# Changing an antibody against a DUF2187 domain-containing protein

The starting design is an antibody Fv that sits against the strands and loops of its target, a DUF2187 domain-containing protein.

Target: MKIGKIEIKEGDKIRFMIGIRIFIGTIKQITEYNDVIVEDLLGNIIAFKPRNAKFIQLLTEEEWNRILERYNQNKK

Starting design: VH: EVQLLESGGRLVQPGGSLTLSCAASGFTFSSYAMSWLRQAPGKGLEWVSGIFTNSKYTYYAASVKGRFTISRDNSKNTLYLQMNSLTADDTAVYYCAKLRQPGSVVETLDYWGQGTLVTVSS VL: DIQMTQSPSTLSASVGDRVNITCRASQSISDDLAWYQQKPGKAPKFLMYKASTLHTGVPSRFSGSGSGTEFTLTISSLQPDDFATYYCQHYYPFPGTFGQGTKVEIK

This is the structural model for those sequences.
């Protein structure tokens, strides 16, 4: 799926904003109706349509690993 | 006419297991994502689990993930919910519901079954 | 999470009254709001989506309005069949959450 100058697919790590909320997770599914289904670090499912997101950012491996490190430190 | 009919709700002890079924008719079952929702006595509605048009994609509320398994048999037009490690917090009427548009997940639930009661009590 | 808050919790009305039920979202949901009707001991019935688009077979006395954070369900002339509990739901982003409900009961 193309969104402006980026392309997203299953397995990609993304950060996105709906309304005033920011979400981060792994794309689990993209439907033929352009639903993007994302699983966050807590296992919650969040789905959205790209046209309604204020931004969508594809995360690099380094960015994702940094987020994982912060998450694991905050668990304890 | 679209019909959804849940079955399998009964009294179970804490820690027990139960499988719910939902028989579907009046629409092309295999074209639609399906959901389970529940309503505790005197409480509001809560989404529990969803499944896409095929069994590859399944979705769970955090409160049931790891304990509940949603499945479907498109050849039998039947939706299932396997519930394990039940607690009193799982006591509710369970509804199956159809998503309004074929092949969509971000959508409303246009047809609901009558519900089946699950009671978790010692 | 997006919280949906309905008001009033209970509304007493007579047949023929104009009834308004309010639903507030904790953040903007655009117009991605659905309304459901539920009678005691029965499943919810889908009434409308996109805040104002009626589902097939819903009587025209039902209407909806609003966008962003505040939404209203209106019954222009309450009928005996309309005494029920009404729920709003945002459905964007998925999964949607429901309001606590508004019970419309006979005065």
């Amino acid at each position: 799926m193309k969104i402006g100058k980026i392309e997203i697919k299953e397995g990609d790590k993304i950060r996105f904003m709906i309304g005033i909320r920011i979400f981060i997770g792994t794309i689990k599914q993209i439907t033929e109706y352009n639903d993007v289904i994302v699983e966050d670090l807590l296992g919650n499912i969040i789905a959205f349509k790209p046209r309604n997101a204020k931004f969508i950012q594809l995360l690099t491996e380094e960015e994702w690993n940094r987020i994982l490190e912060r998450y694991n430190q905050n668990k304890k | 006419e679209v019909q959804l009919l849940e079955s399998g709700g009964r009294l179970v002890q804490p820690g027990g297991s139960l499988t719910l079924s939902c028989a579907a008719s009046g629409f092309t079952f295999s074209s639609y994502a399906m959901s389970w929702l529940r309503q505790a006595p005197g409480k509001g509605l809560e989404w529990v689990s969803g499944i896409f048009t095929n069994s590859k994609y399944t979705y769970y509320a955090a409160s049931v993930k790891g304990r509940f398994t949603i499945s479907r048999d498109n050849s039998k037009n039947t939706l299932y919910l396997q519930m394990n490690s039940l607690t009193a917090d799982d006591t509710a009427v369970y509804y199956c519901a159809k998503l309004r548009q074929p092949g969509s997940v971000v959508e409303t639930l246009d047809y609901w079954g009558q519900g089946t009661l699950v009671t978790v009590s010692s | 999470d997006i919280q949906m808050t309905q008001s009033p919790s209970t509304l007493s009305a007579s047949v023929g009254d104009r009834v308004n039920i309010t639903c507030r979202a904790s953040q903007s949901i655009s117009d991605d709001l659905a309304w459901y009707q539920q009678k005691p001991g029965k499943a919810p019935k889908f009434l409308m989506y996109k805040a104002s688009t009626l589902h097939t077979g819903v009587p025209s006395r039902f209407s909806g309005s609003g966008s962003g954070t505040e939404f209203t369900l209106t019954i222009s002339s309450l009928q005996p069949d309309d005494f029920a509990t009404y729920y709003c739901q945002h459905y964007y982003p998925f999964p949607g959450t429901f309001g606590q409900g508004t019970k419309v009961e006979i005065k």

Residues are numbered sequentially along each chain. The heavy CDR-H2 loop meets target Q29, T31, I37 and I45, while CDR-H3 covers target Y33, D35 and A47 through K49. The light CDR-L3 loop touches target I18 and forms a backbone hydrogen bond with target A47. All structures and binding outcomes here are computed, and none has been checked by experiment.

1. What does heavy S104->T do? Prediction: The mutant scores below the starting design. Serine rests against target Y33 and hydrogen bonds to target D35. Threonine's extra methyl might crowd that spot, but the mutant's placement is too uncertain to tell.

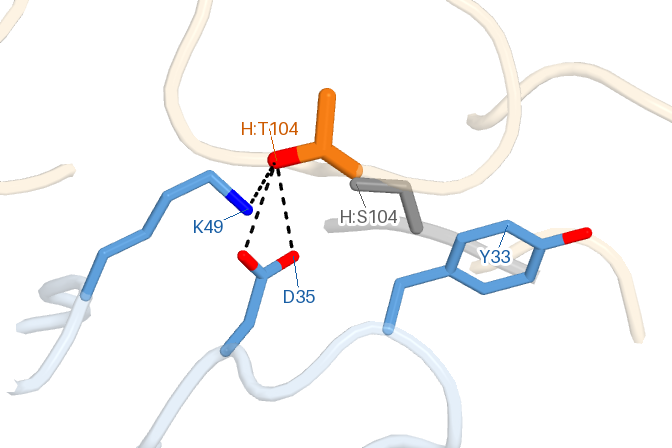
Heavy S104->T near target Y33, D35 and K49, with the old side chain gray, the new one orange and target residues blue. Dashes in these pictures mark polar contacts in a single prediction; the discussion ignores those that don't recur across predictions.

2. How does heavy Y57->M + heavy V106->L fare? Prediction: The pair is expected to hurt. Heavy Y57 hydrogen bonds to target E10, and heavy V106 lies against target D35, A47, F48 and K49. Neither replacement can be placed reliably, so the cause is unclear. The starting design stays.

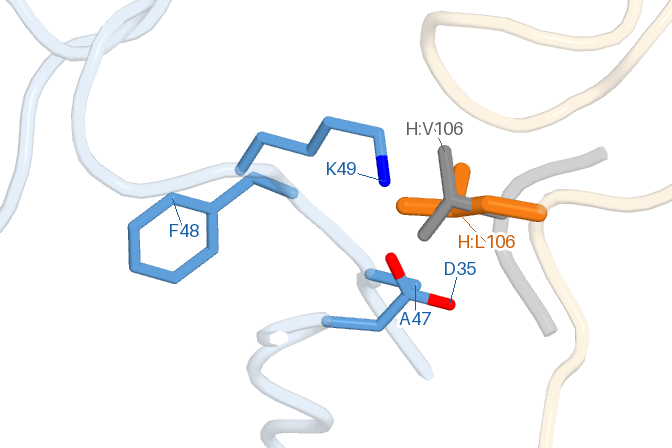
Heavy V106->L beside target D35, A47, F48 and K49.

3. What about heavy Y57->M + light P93->I? Prediction: This mutant is predicted to bind far better. Methionine trades tyrosine's contacts with target E10 and Q29 for target K28 and I37. Proline touches only target I18, whereas isoleucine also reaches target F23 and I46, and neighboring light Y92 gains a backbone hydrogen bond to target N52. Fuller coverage of this hydrophobic patch plausibly helps, though neither change is tested alone. Both enter the working design.

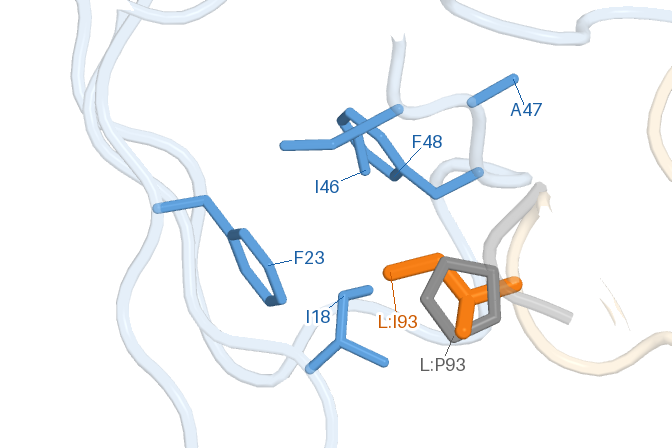
Light P93->I with target I18, F23 and I46.

4. What follows from heavy S104->R + heavy V106->F? Prediction: Computed affinity falls relative to the working design. Arginine turns serine's hydrogen bond with target D35 into a salt bridge, but sits near the positive target K49. Phenylalanine keeps valine's neighbors while losing its backbone hydrogen bond to target D35. Repulsion or the lost bond may outweigh new links from light D32 and Y91 to target K49.

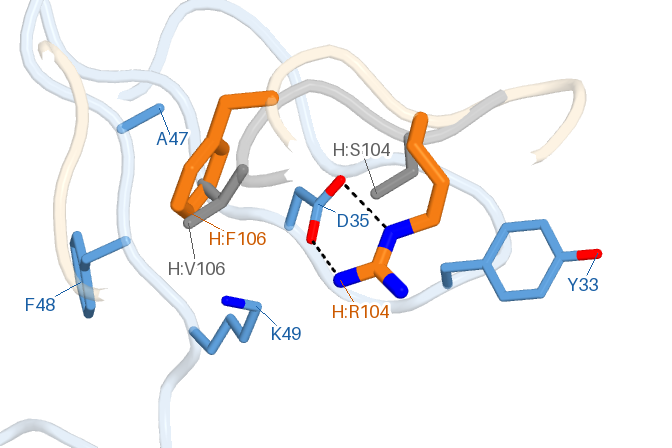
Heavy S104->R + heavy V106->F near target Y33, D35 and K49.

5. How does heavy Y59->F + light I93->K compare? Prediction: It is expected to impair binding. Phenylalanine keeps target I45 and adds target I37, but lysine gives up target F23 and I46, retaining only I18. Heavy V106 also loses its backbone bond to target D35. A charge on the hydrophobic patch is a likely cost, although the two changes are not separated.

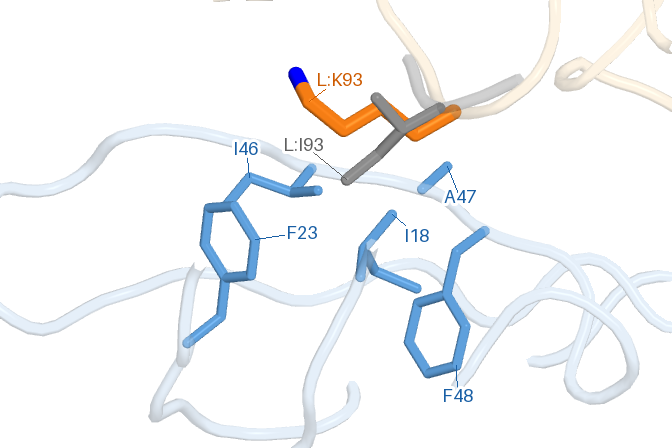
Light I93->K beside target I18, F23 and I46.

6. What happens with light Q27->Y? Prediction: Modelled affinity rises. Glutamine only grazes target I18, G19 and I20, while tyrosine settles against G19. Glycine leaves its backbone accessible, which may suit a flat ring. The change is kept, despite the loss of a salt bridge between light D32 and target R51.

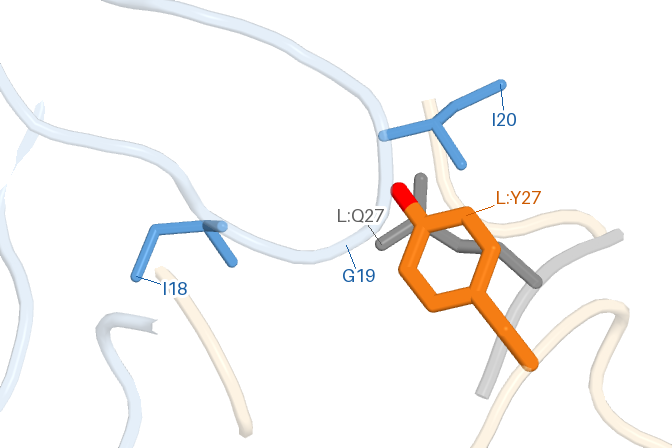
Light Q27->Y near target I18, G19 and I20.

7. What does heavy V106->L do alone? Prediction: The mutant is predicted to bind worse. Leucine touches the same target residues as valine but loses the backbone hydrogen bond to target D35. Light Y92 also loses its backbone bond to target N52, though light F94 gains target I45. The longer side chain may nudge the loops out of position.

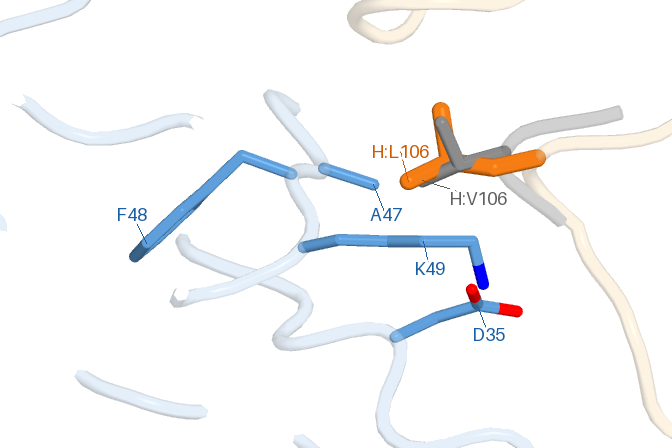
Heavy V106->L with target D35, A47, F48 and K49.

8. How does light D32->V fare? Prediction: It scores below the working design. Aspartate just brushes target N52, and valine makes no lasting target contact. A close approach between the positive light K50 and target R51 disappears, which ought to help, so the contacts do not explain the result.

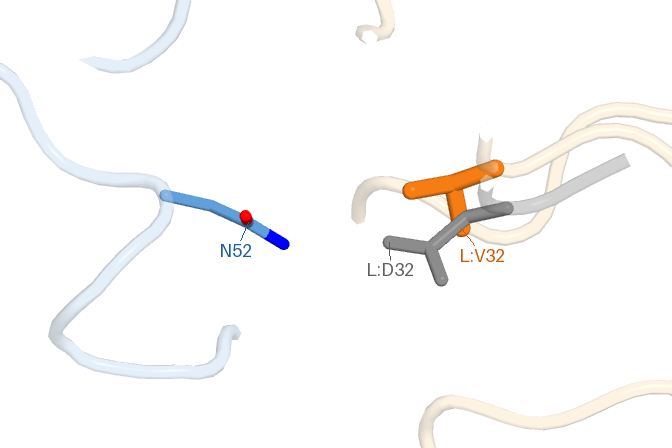
Light D32->V near target N52.

9. What about heavy Y59->F + light Y92->D? Prediction: Expected binding is about the same. Phenylalanine engages target I37, I45 and I46, where tyrosine only skims I45, and heavy K65 gains a hydrogen bond to target N44. Aspartate keeps its backbone bond to target N52 but loses tyrosine's packing against target I18 and N52, and light I93 loses target I46. Gains and losses may cancel. Neither change is kept.

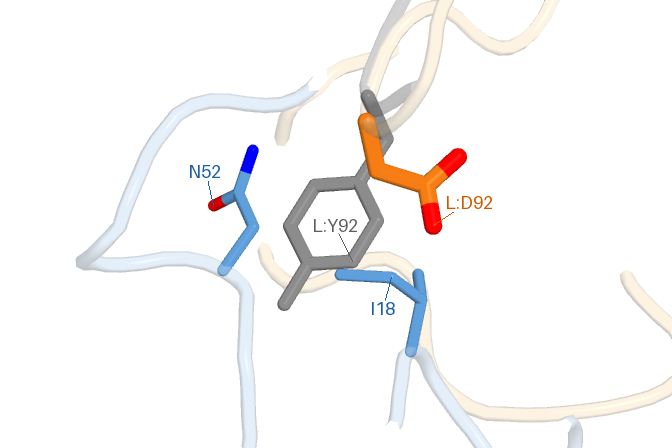
Light Y92->D beside target I18 and N52.

10. What comes of light Y27->L? Prediction: The change is expected to hurt. Leucine still touches target G19, so the contacts offer no clear cause. A branched side chain may cover that backbone less well than a ring.

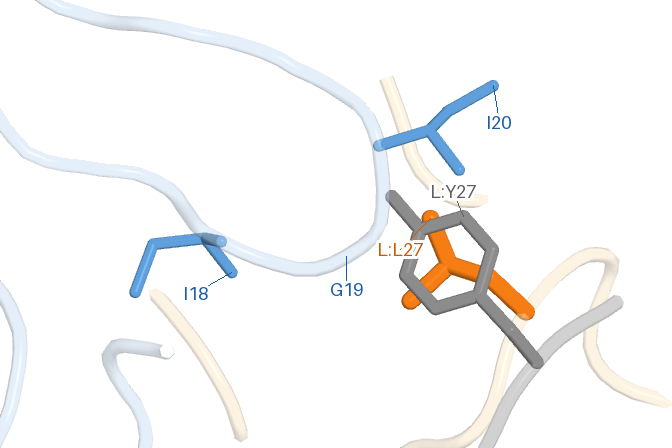
Light Y27->L near target I18, G19 and I20.

11. And light Y27->W? Prediction: Modelled affinity falls. Tryptophan keeps target G19 and adds target I18, while heavy P102 gains contact with target Y33. These additions do not explain the drop, but tyrosine's size or hydroxyl may suit the site better.

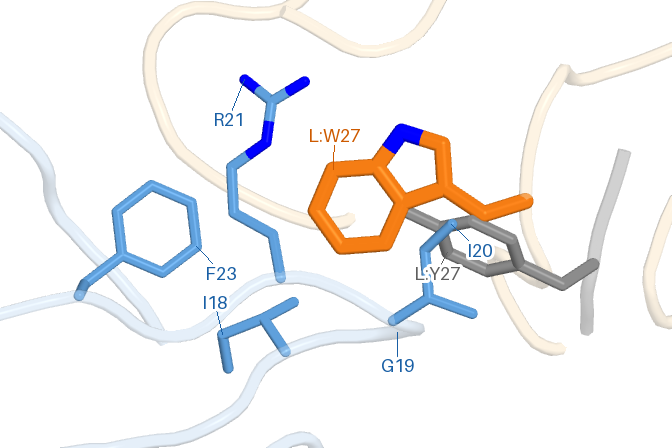
Light Y27->W with target I18, G19, I20, R21 and F23.

12. How does heavy V105->F + heavy V106->L compare? Prediction: The pair is predicted to improve binding. Both positions lose their backbone bonds to target D35. Phenylalanine reaches target I45, while leucine keeps target D35, A47 and F48 but leaves K49. Heavy M57 now also touches target I45, heavy T58 pairs with its backbone, and heavy Y59 meets target N44, although hydrogen bonds to target G43 and N52 are lost. Leucine alone scores lower in this same background, so phenylalanine makes the difference, perhaps by seating CDR-H2 along the target strand. Both changes are carried forward.

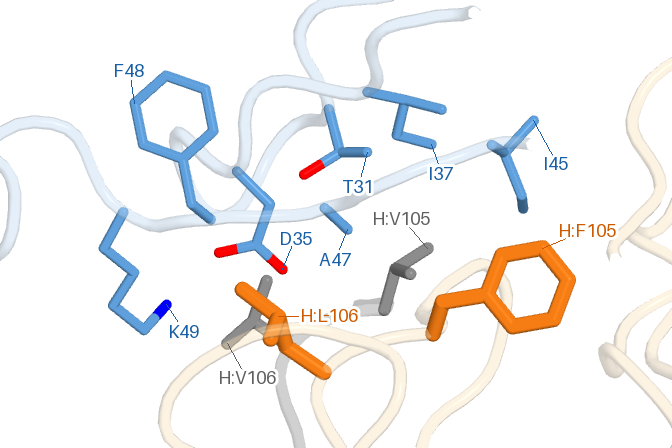
Heavy V105->F + heavy V106->L among target D35, I37, I45, A47 and F48.

13. What does heavy P102->A do? Prediction: The mutant scores below the working design. Both residues form a backbone hydrogen bond to target Y33, but heavy K65 loses contact with target L42. Proline's rigidity may help hold CDR-H3 in shape.

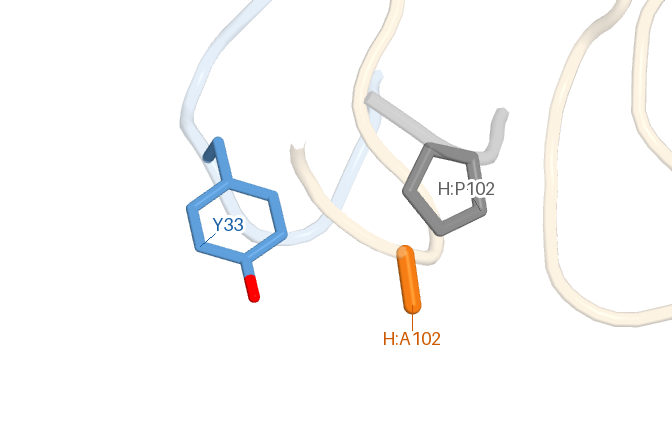
Heavy P102->A beside target Y33.

14. What happens with heavy L99->F? Prediction: The change is expected to help, and it joins the working design. Neither residue has a stable target contact, so the interface gives no direct explanation. The ring might support CDR-H3 from within the antibody.

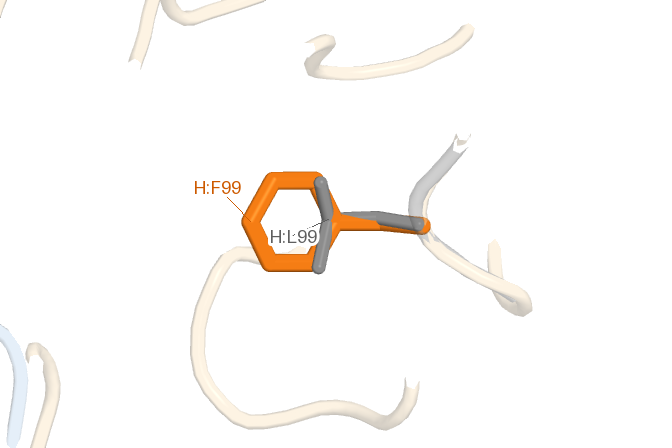
Heavy L99->F, with no target residue close enough to draw.

15. How does light F94->Y fare? Prediction: This mutant is predicted to bind far worse. Tyrosine keeps phenylalanine's contact and backbone bond with target A47. Elsewhere, heavy F105 and L106 gain contacts, but heavy F52 leaves target I37, and heavy M57 and T58 lose their hold on target I45. The added hydroxyl may shift how the chains sit together, lifting CDR-H2 off the strand.

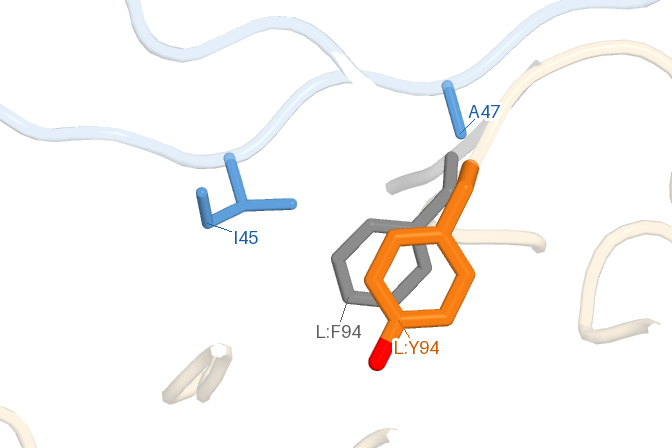
Light F94->Y near target I45 and A47.

16. What about heavy Q101->V? Prediction: Computed affinity is essentially unchanged. Both side chains lie against target Y33, suggesting that this contact does not need glutamine's amide. The working design keeps glutamine.

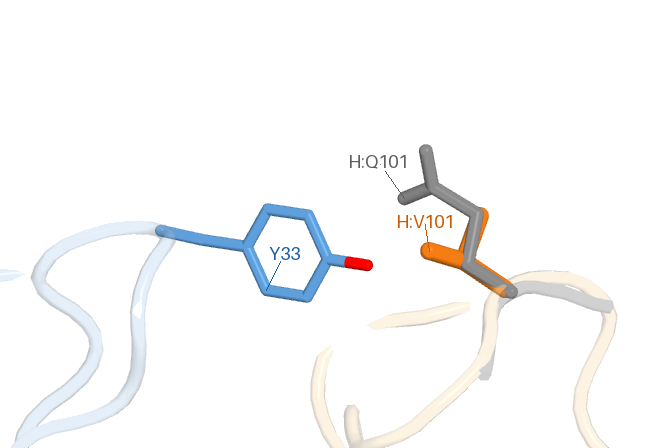
Heavy Q101->V beside target Y33.

The best design is mutant 14, which carries heavy Y57->M + L99->F + V105->F + V106->L and light Q27->Y + P93->I. It is predicted to bind far better than the start, and its interface is modelled with confidence.

Final design: VH: EVQLLESGGRLVQPGGSLTLSCAASGFTFSSYAMSWLRQAPGKGLEWVSGIFTNSKMTYYAASVKGRFTISRDNSKNTLYLQMNSLTADDTAVYYCAKFRQPGSFLETLDYWGQGTLVTVSS VL: DIQMTQSPSTLSASVGDRVNITCRASYSISDDLAWYQQKPGKAPKFLMYKASTLHTGVPSRFSGSGSGTEFTLTISSLQPDDFATYYCQHYYIFPGTFGQGTKVEIK

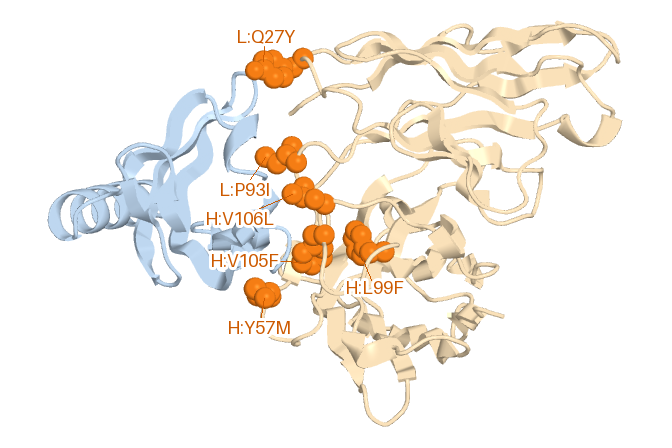
The final complex, with the target pale blue, the antibody pale orange and side chains that differ from the start as orange spheres.

What does this target want from a binder? The predictions favor hydrophobic coverage of two areas. Light I93 covers target I18, F23 and I46, while heavy M57 and F105 meet target I45, with heavy L106 on nearby A47 and F48. These residues arrive in pairs, and heavy L106 is favored only alongside F105. Backbone hydrogen bonds from heavy T58 to target I45 and from light F94 to target A47 hold the antibody along the strand.

Around that core, the predictions favor tyrosine at light 27 over target G19, a small serine at heavy 104 and proline at heavy 102 beside target Y33, and phenylalanine at heavy 99. Heavy 101 accepts glutamine or valine. They argue most strongly against a hydroxyl on light F94, also against valine at light 32, and more tentatively against positive charge on the hydrophobic patch or near target K49.